# Editing a minibinder against a Ceratopteris richardii Bet v I/Major latex protein domain-containing protein

Target sequence: MEVMEFDIPVQQPAELVWQSHIKNCQVTLPAANPGHYKKVEYTEGPPLAPGGVVKIHYVEEFGHYDYIKFRWDVMDHDNYYCKLTIFDGGFISKKFASLVYHYSVTPSSDNLSCTMVWKIEYDDLEQHDCHDILKEELTKFSNIISAHIDETIK

Starting binder, 66 residues: DREFYIMLLIIKAMRRGISTKEEIRAFIEEKMGESVSPDVIKESVQEMIDKGYAVEEDGKVESLLN

The two are predicted to dock like this:
Amino acid sequence: MEVMEFDIPVQQPAELVWQSHIKNCQVTLPAANPGHYKKVEYTEGPPLAPGGVVKIHYVEEFGHYDYIKFRWDVMDHDNYYCKLTIFDGGFISKKFASLVYHYSVTPSSDNLSCTMVWKIEYDDLEQHDCHDILKEELTKFSNIISAHIDETIK
Amino acid sequence: DREFYIMLLIIKAMRRGISTKEEIRAFIEEKMGESVSPDVIKESVQEMIDKGYAVEEDGKVESLLN
């Protein structure tokens, strides 16, 4: 099992980031980047709780894959933490045998900024650099969420 | 989520220099095209103060967000 960790600083409160990104992802992702996200669909179970399944559809211009499906393993809205397993689409079963994301939002001491923290656990099916694509994608995504909040309150 | 959207609009109003709750309410009602109760505004502003996002003095509220 391999682990990749990285973070992105955000000049907005953790609650705004968590609400925009996680609680409202179905609206936020397509609105924030319609040239990238086609739609977000809650396909099975509770939309924002453990056991819920989410399908993210990508535009053709994305170029890596058409969709991913994941399941919430943990959803902690009070502490701004979630864990999810990618089980279909994307690079799963092609490049990765397993793919699990941990995501949290850590408030600053004054509660006016935060850090988006990603931890990606994976097992490879073969040697490849597709985890670099995942890191690039998650970094771009994180910056887009930050910019969307800024634009909404401007 | 309606409550979250209202909070974002409160922040927007304050960043534009709108400082009283009644003026903020009027701004939000214009943006949303619907009535919003004064109690909803009052509760949201108080929550923002409790979280450290805003301060209130002499009936005027000010955002501390960037």
């Amino acid at each position: 099992m391999e682990v990749m960790e990285f973070d992105i600083p955000v000049q907005q409160p953790a609650e705004l980031v968590w609400q925009s990104h996680i609680k409202n992802c179905q609206v936020t992702l397509p609105a924030a980047n319609p040239g990238h996200y086609k739609k977000v669909e809650y396909t099975e179970g509770p939309p924002l709780a453990p056991g819920g399944v989410v399908k993210i559809h990508y535009v053709e211009e994305f170029g890596h894959y058409d969709y991913i499906k994941f399941r919430w393993d943990v959803m902690d809205h009070d502490n701004y933490y979630c864990k999810l397993t990618i089980f279909d689409g994307g690079f799963i079963s092609k490049k990765f045998a397993s793919l699990v994301y941990h995501y949290s939002v850590t408030p600053s001491s004054d509660n006016l900024s935060c850090t988006m923290v990603w931890k990606i656990e994976y097992d490879d099916l073969e040697q490849h650099d597709c985890h670099d694509i995942l890191k690039e994608e998650l970094t771009k995504f994180s910056n887009i969420i930050s910019a969307h909040i800024d634009e909404t309150i401007k | 989520d309606r409550e979250f959207y209202i909070m974002l609009l409160i922040i927007k109003a304050m960043r534009r220099g709108i400082s009283t709750k009644e003026e903020i309410r009027a701004f939000i009602e214009e943006k949303m095209g619907e009535s919003v109760s004064p109690d909803v505004i009052k509760e949201s502003v108080q929550e923002m103060i409790d979280k450290g996002y805003a301060v209130e003095e002499d009936g005027k509220v000010e955002s501390l967000l960037n």

The site combines target helix residues, including Glu15, Leu16, Gln19, Ser20, Thr152 and Ile153, with loops bearing Pro13, Asn111, Leu112 and Lys154. The binder's first helix lies across target Leu16 and Ile153, while its third helix and loops reach target Pro13, Asn111 and Leu112.

All structures and outcomes here are predictions, untested by experiment. Each trial edits the binder and is compared with the parent sequence, the best design so far.

## The first helix and the loop contacts

Trial 1 puts phenylalanine in place of Met7, leucine in place of Arg16 and isoleucine in place of Leu64. The old residues touch target Leu16, Lys154 (faintly) and Leu112, respectively. Predicted binding is greatly reduced, and no reliable complex emerges. The rigid ring may crowd target Leu16, but no edit is isolated.

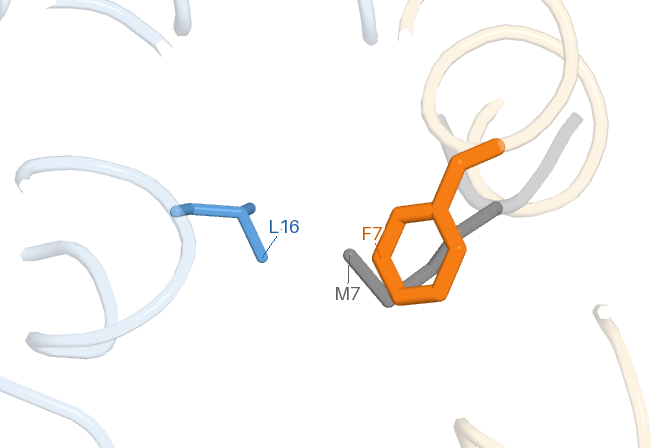
Phenylalanine in place of Met7 near target Leu16, with the old side chain gray, the new one orange and the target blue. Only one of the repeated predictions is pictured each time, with dashes for its possible hydrogen bonds; a bond that most other predictions lack is treated as absent in the text.

Trial 2 tries leucine in place of Lys51, whose backbone hydrogen-bonds to target Asn111, and asparagine in place of Tyr53, which rests on target Pro13. The variant scores below the parent sequence. Both contacts persist, Leu51 meets target Glu15, and Asn53 bonds to the target Asn111 backbone. However, binder Glu47 now lies near target Glu15, so repulsion may outweigh these gains.

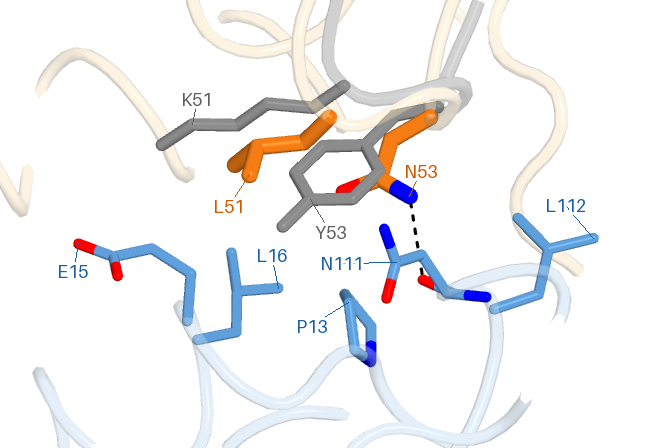
Asparagine in place of Tyr53 and leucine in place of Lys51, near target Pro13, Glu15 and Asn111.

Trial 3 has methionine in place of Phe4, which covers target Leu16, Gln19 and Ser20, with threonine in place of Lys51 and leucine in place of Tyr53, by target Asn111 and Pro13. The model finds binding much less likely and cannot place the binder with confidence. Losing both aromatic rings plausibly removes too much packing surface.

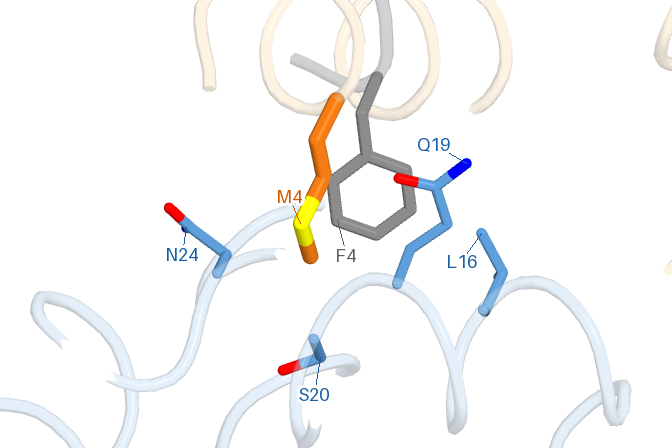
Methionine in place of Phe4, near target Leu16, Gln19 and Ser20.

Trial 4 puts asparagine in place of Leu64, a loop residue against target Leu112. Predicted binding is improved, and this becomes the parent sequence. Asn64 keeps that contact. Target Glu15 gains a salt bridge from binder Lys51 and a hydrogen bond from Tyr53, and binder Lys12 bonds to the target Thr152 backbone, though Phe4 and Met7 lose some packing. The polar residue may let the binder settle differently.

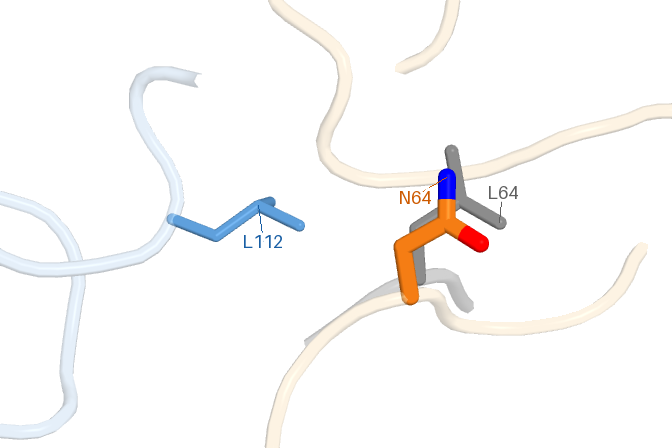
Asparagine in place of Leu64, beside target Leu112.

Trial 5 tries tryptophan in place of Lys12, which meets target Thr152 through Lys154; asparagine in place of Lys51, the partner of target Glu15 and Asn111; and methionine in place of Leu65, on target Pro13. The modelled interface deteriorates sharply, leaving no dependable arrangement. Added bulk and a missing salt bridge are both possible causes.

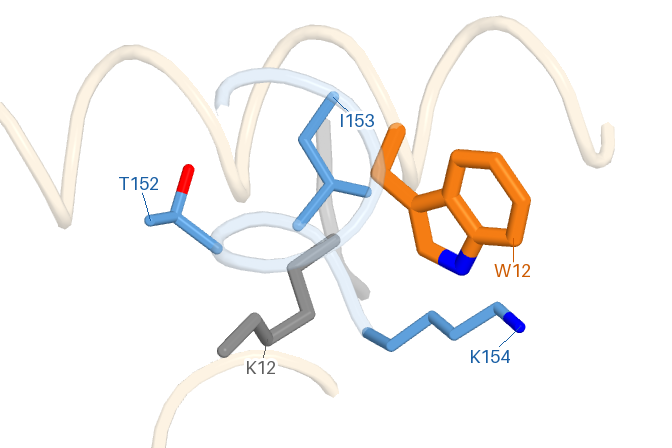
Tryptophan in place of Lys12, near target Thr152, Ile153 and Lys154.

## The rim, the central patch and the helices behind them

Trial 6 has histidine in place of Arg16, which hydrogen-bonds to the target Lys154 backbone. The modelled interaction gets weaker. His16 only grazes that residue, and bonds from binder Lys12 to target Thr152 and binder Asn66 to target Gln12 disappear. The cost may lie in these combined shifts more than in the arginine's own bond.

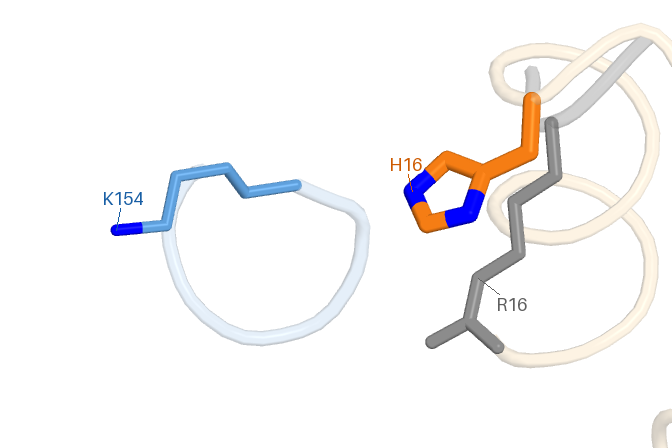
Histidine in place of Arg16, beside target Lys154.

Trial 7 puts alanine in place of Phe27 and threonine in place of Ser44, in the second and third helices, neither steadily touching the target. Predicted binding is reduced. The new residues also stay clear, yet the bonds to target Glu15 and Thr152 vanish, perhaps because the fold supports the interface less well.

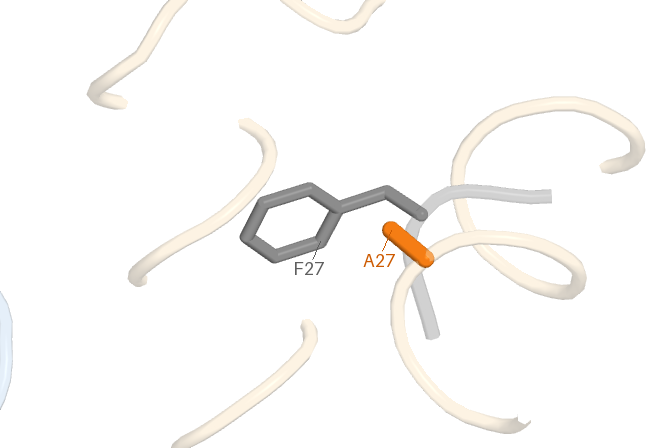
Alanine in place of Phe27, with no target residue close enough to show.

Trial 8 tries tyrosine in place of Phe4, now against target Leu16 and Gln19. It scores below the parent sequence. The ring keeps both contacts, while binder Asn66 loses its bonds to target Gln11 and Gln12. The added hydroxyl may be costly to bury here.

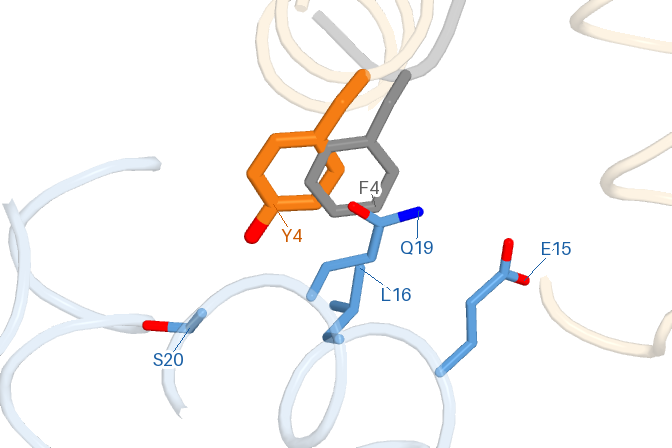
Tyrosine in place of Phe4, near target Glu15, Leu16, Gln19 and Ser20.

Trial 9 has glutamine in place of Met48, a third-helix residue without lasting target contact, and valine in place of Leu65, on target Pro13. The modelled interface improves, and both edits are carried forward. Val65 stays on the proline, and target Thr152 gains packing from binder Leu8 while losing its bond to Lys12. The compact valine may allow closer seating, though Gln48 could contribute indirectly.

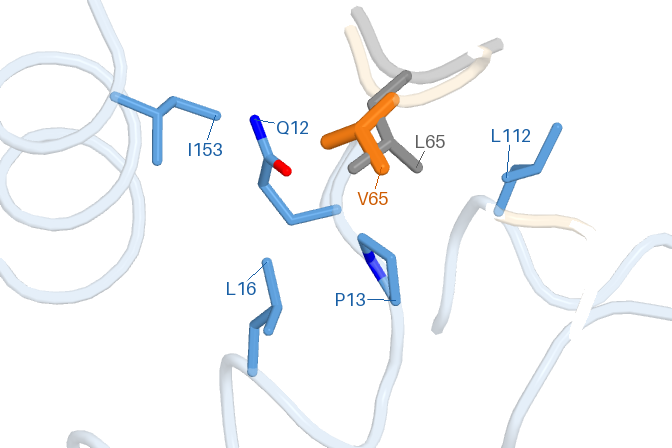
Valine in place of Leu65, near target Pro13, Leu16 and Ile153.

## Polar contacts around target Asn24 and Glu15

Trial 10 puts serine in place of Asp1, which brushes target Asn24; histidine in place of Arg16, bonded to target Lys154; and leucine in place of Ile49, off the interface. Predicted binding is essentially unchanged. The Ser1 backbone bonds to target Asn24, and binder Lys12 takes over the bond to target Lys154. These gains may offset lost bonds to target Glu15 and Gln11. The parent sequence stays.

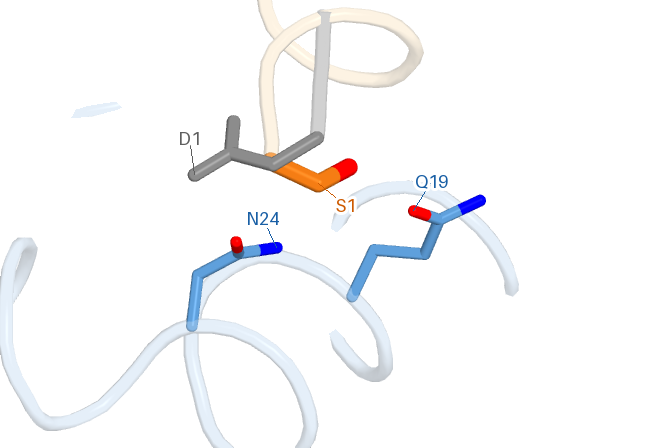
Serine in place of Asp1, near target Gln19 and Asn24.

Trial 11 tries glutamate in place of Met7, which only skims target Glu15 and Leu16, with leucine in place of Val61 and lysine in place of Glu62, strand residues lacking steady target contact. The modelled interaction gets stronger, and all three edits enter the parent sequence. The contacts do not explain why: Glu7 sits near the like-charged target Glu15, the strand residues gain no partner, and binder Asn66 loses its bond to target Gln11.

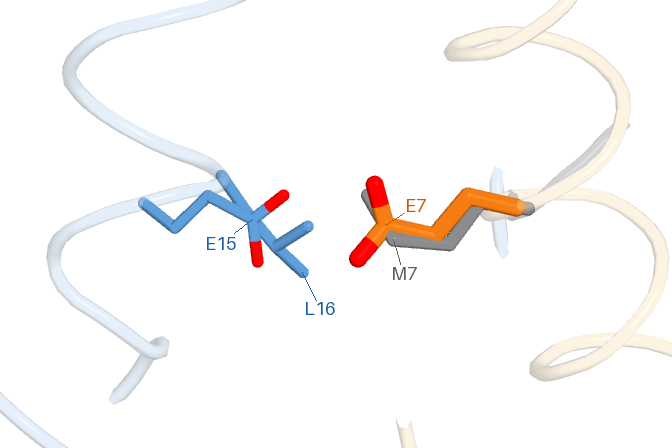
Glutamate in place of Met7, near target Glu15 and Leu16.

## Target Leu16, Ile153 and their surroundings

Trial 12 has glutamine in place of Leu8, arginine in place of Lys12 and threonine in place of Arg16. Leu8 nestles among target Leu16, Thr152 and Ile153, Lys12 lies along target Ile153 and Lys154, and Arg16 bonds to the latter. The variant scores far below the parent sequence, and its placement is uncertain. A polar amide on a hydrophobic patch is a likely contributor.

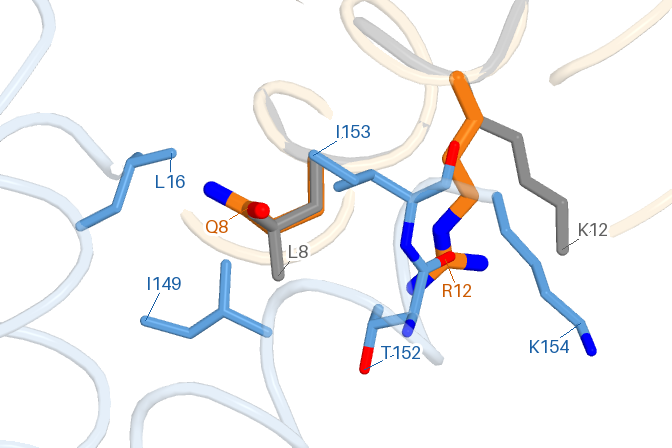
Glutamine in place of Leu8 and arginine in place of Lys12, overlaid on the parent's pose near target Leu16, Ile153 and Lys154.

Trial 13 puts isoleucine in place of both Phe4 and Lys12, which cover the target's Leu16 and Ile153 regions, and tyrosine in place of Asn66, whose backbone bonds to target Gln12. By the model, it is far less likely to bind, with no trustworthy complex. Short, branched isoleucine may replace neither the ring's breadth nor the lysine's reach.

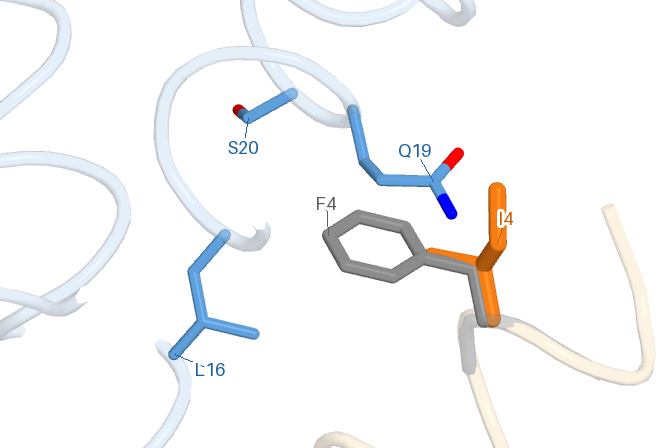
Isoleucine in place of Phe4, overlaid on the parent's pose near target Leu16, Gln19 and Ser20.

Trial 14 tries leucine in place of both Gln48, off the interface, and Asn64, on target Leu112, with phenylalanine in place of Val65, on target Pro13. The modelled interface deteriorates greatly. Phe65 additionally reaches target Leu16 and Ile153, but Leu64 scarcely meets target Leu112, and Asn66 loses its bond to target Gln12. The larger side chains may displace the binder's tail.

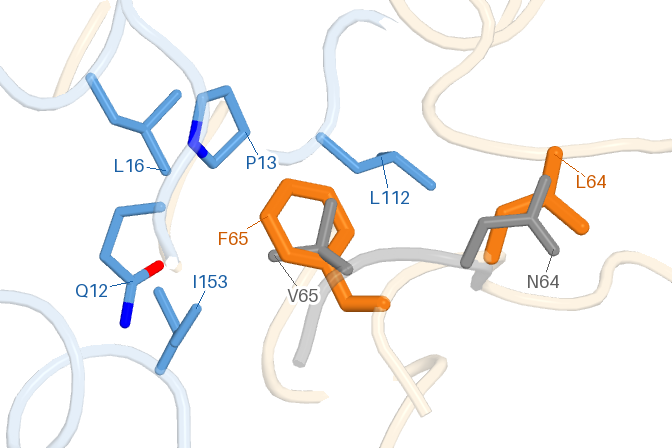
Phenylalanine in place of Val65 and leucine in place of Asn64, near target Pro13, Leu16, Leu112 and Ile153.

Trial 15 has glutamate in place of Arg16, which bonds to the target Lys154 backbone. It scores about level with the parent sequence, which is kept. Glu16 has no steady partner, and binder Lys12 leaves target Lys154. Meanwhile binder Tyr5 reaches target Thr152, and Glu7 meets target Leu16 and Gln19, which may compensate.

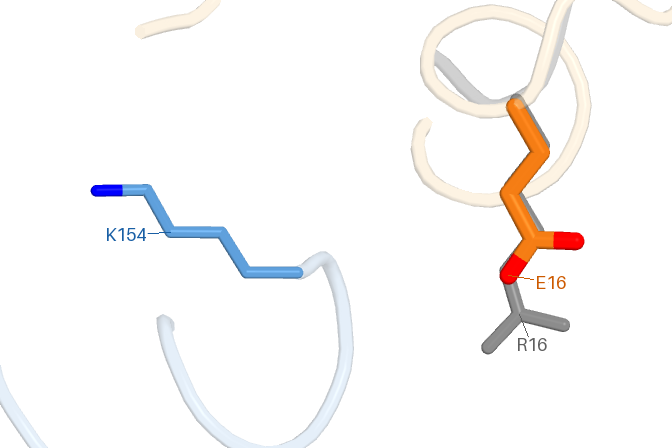
Glutamate in place of Arg16, beside target Lys154.

Trial 16 puts leucine in place of Asp1, near target Asn24; proline in place of Leu8, on target Leu16, Thr152 and Ile153; and serine in place of Tyr53, which engages target Pro13 and Glu15. Predicted binding is severely reduced, without a credible bound position. Proline probably disrupts the first helix, and serine lacks tyrosine's reach.

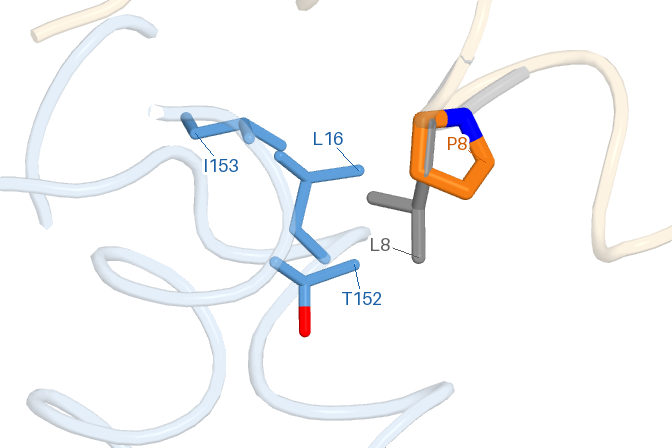
Proline in place of Leu8, overlaid on the parent's pose near target Leu16, Thr152 and Ile153.

Trial 17 tries threonine in place of Phe4, over target Leu16, Gln19 and Ser20, and histidine in place of Tyr53, at target Pro13 and Glu15. The modelled interaction gets much weaker, and the docking is unreliable. Smaller, more polar side chains probably cover these surfaces poorly, though their separate effects are unknown.

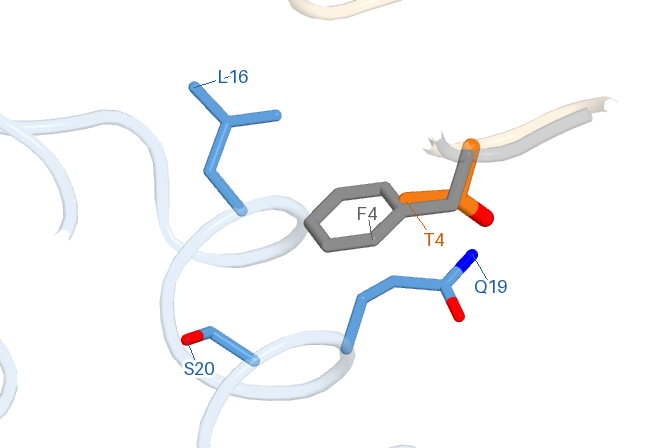
Threonine in place of Phe4, overlaid on the parent's pose near target Leu16, Gln19 and Ser20.

## The whole interface

The best design comes from trial 11 and scores far above the start. It carries Glu7, Gln48, Leu61, Lys62, Asn64 and Val65, and its interface is confidently predicted.

Final sequence: DREFYIELLIIKAMRRGISTKEEIRAFIEEKMGESVSPDVIKESVQEQIDKGYAVEEDGKLKSNVN

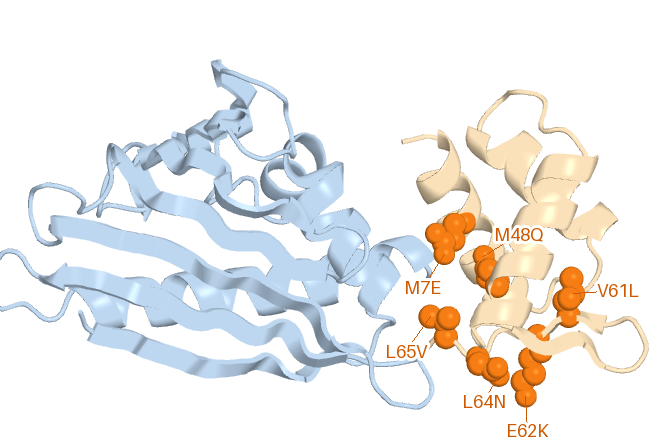
The final complex, with the target pale blue, the binder pale orange and side chains that differ from the start as orange spheres.

The predictions favor a hydrophobic helix face, binder Phe4, Leu8 and Ile11, over target Leu16 and Ile153, with the long side chains of Lys12 and Arg15 alongside. They also favor a positive Lys51 and an aromatic, hydrogen-bonding Tyr53 at target Glu15, and compact Asn64 and Val65 against target Leu112 and Pro13. Binder Arg16 appears less essential: glutamate is tolerated, although histidine alone scores lower.

The models disfavor tyrosine at binder position 4. On the weaker evidence of combined edits, they also disfavor removing the rings of Phe4 or Tyr53, a polar residue or proline at position 8, and a bulkier tail. Residues away from the interface deserve care too, since editing them can reduce predicted binding.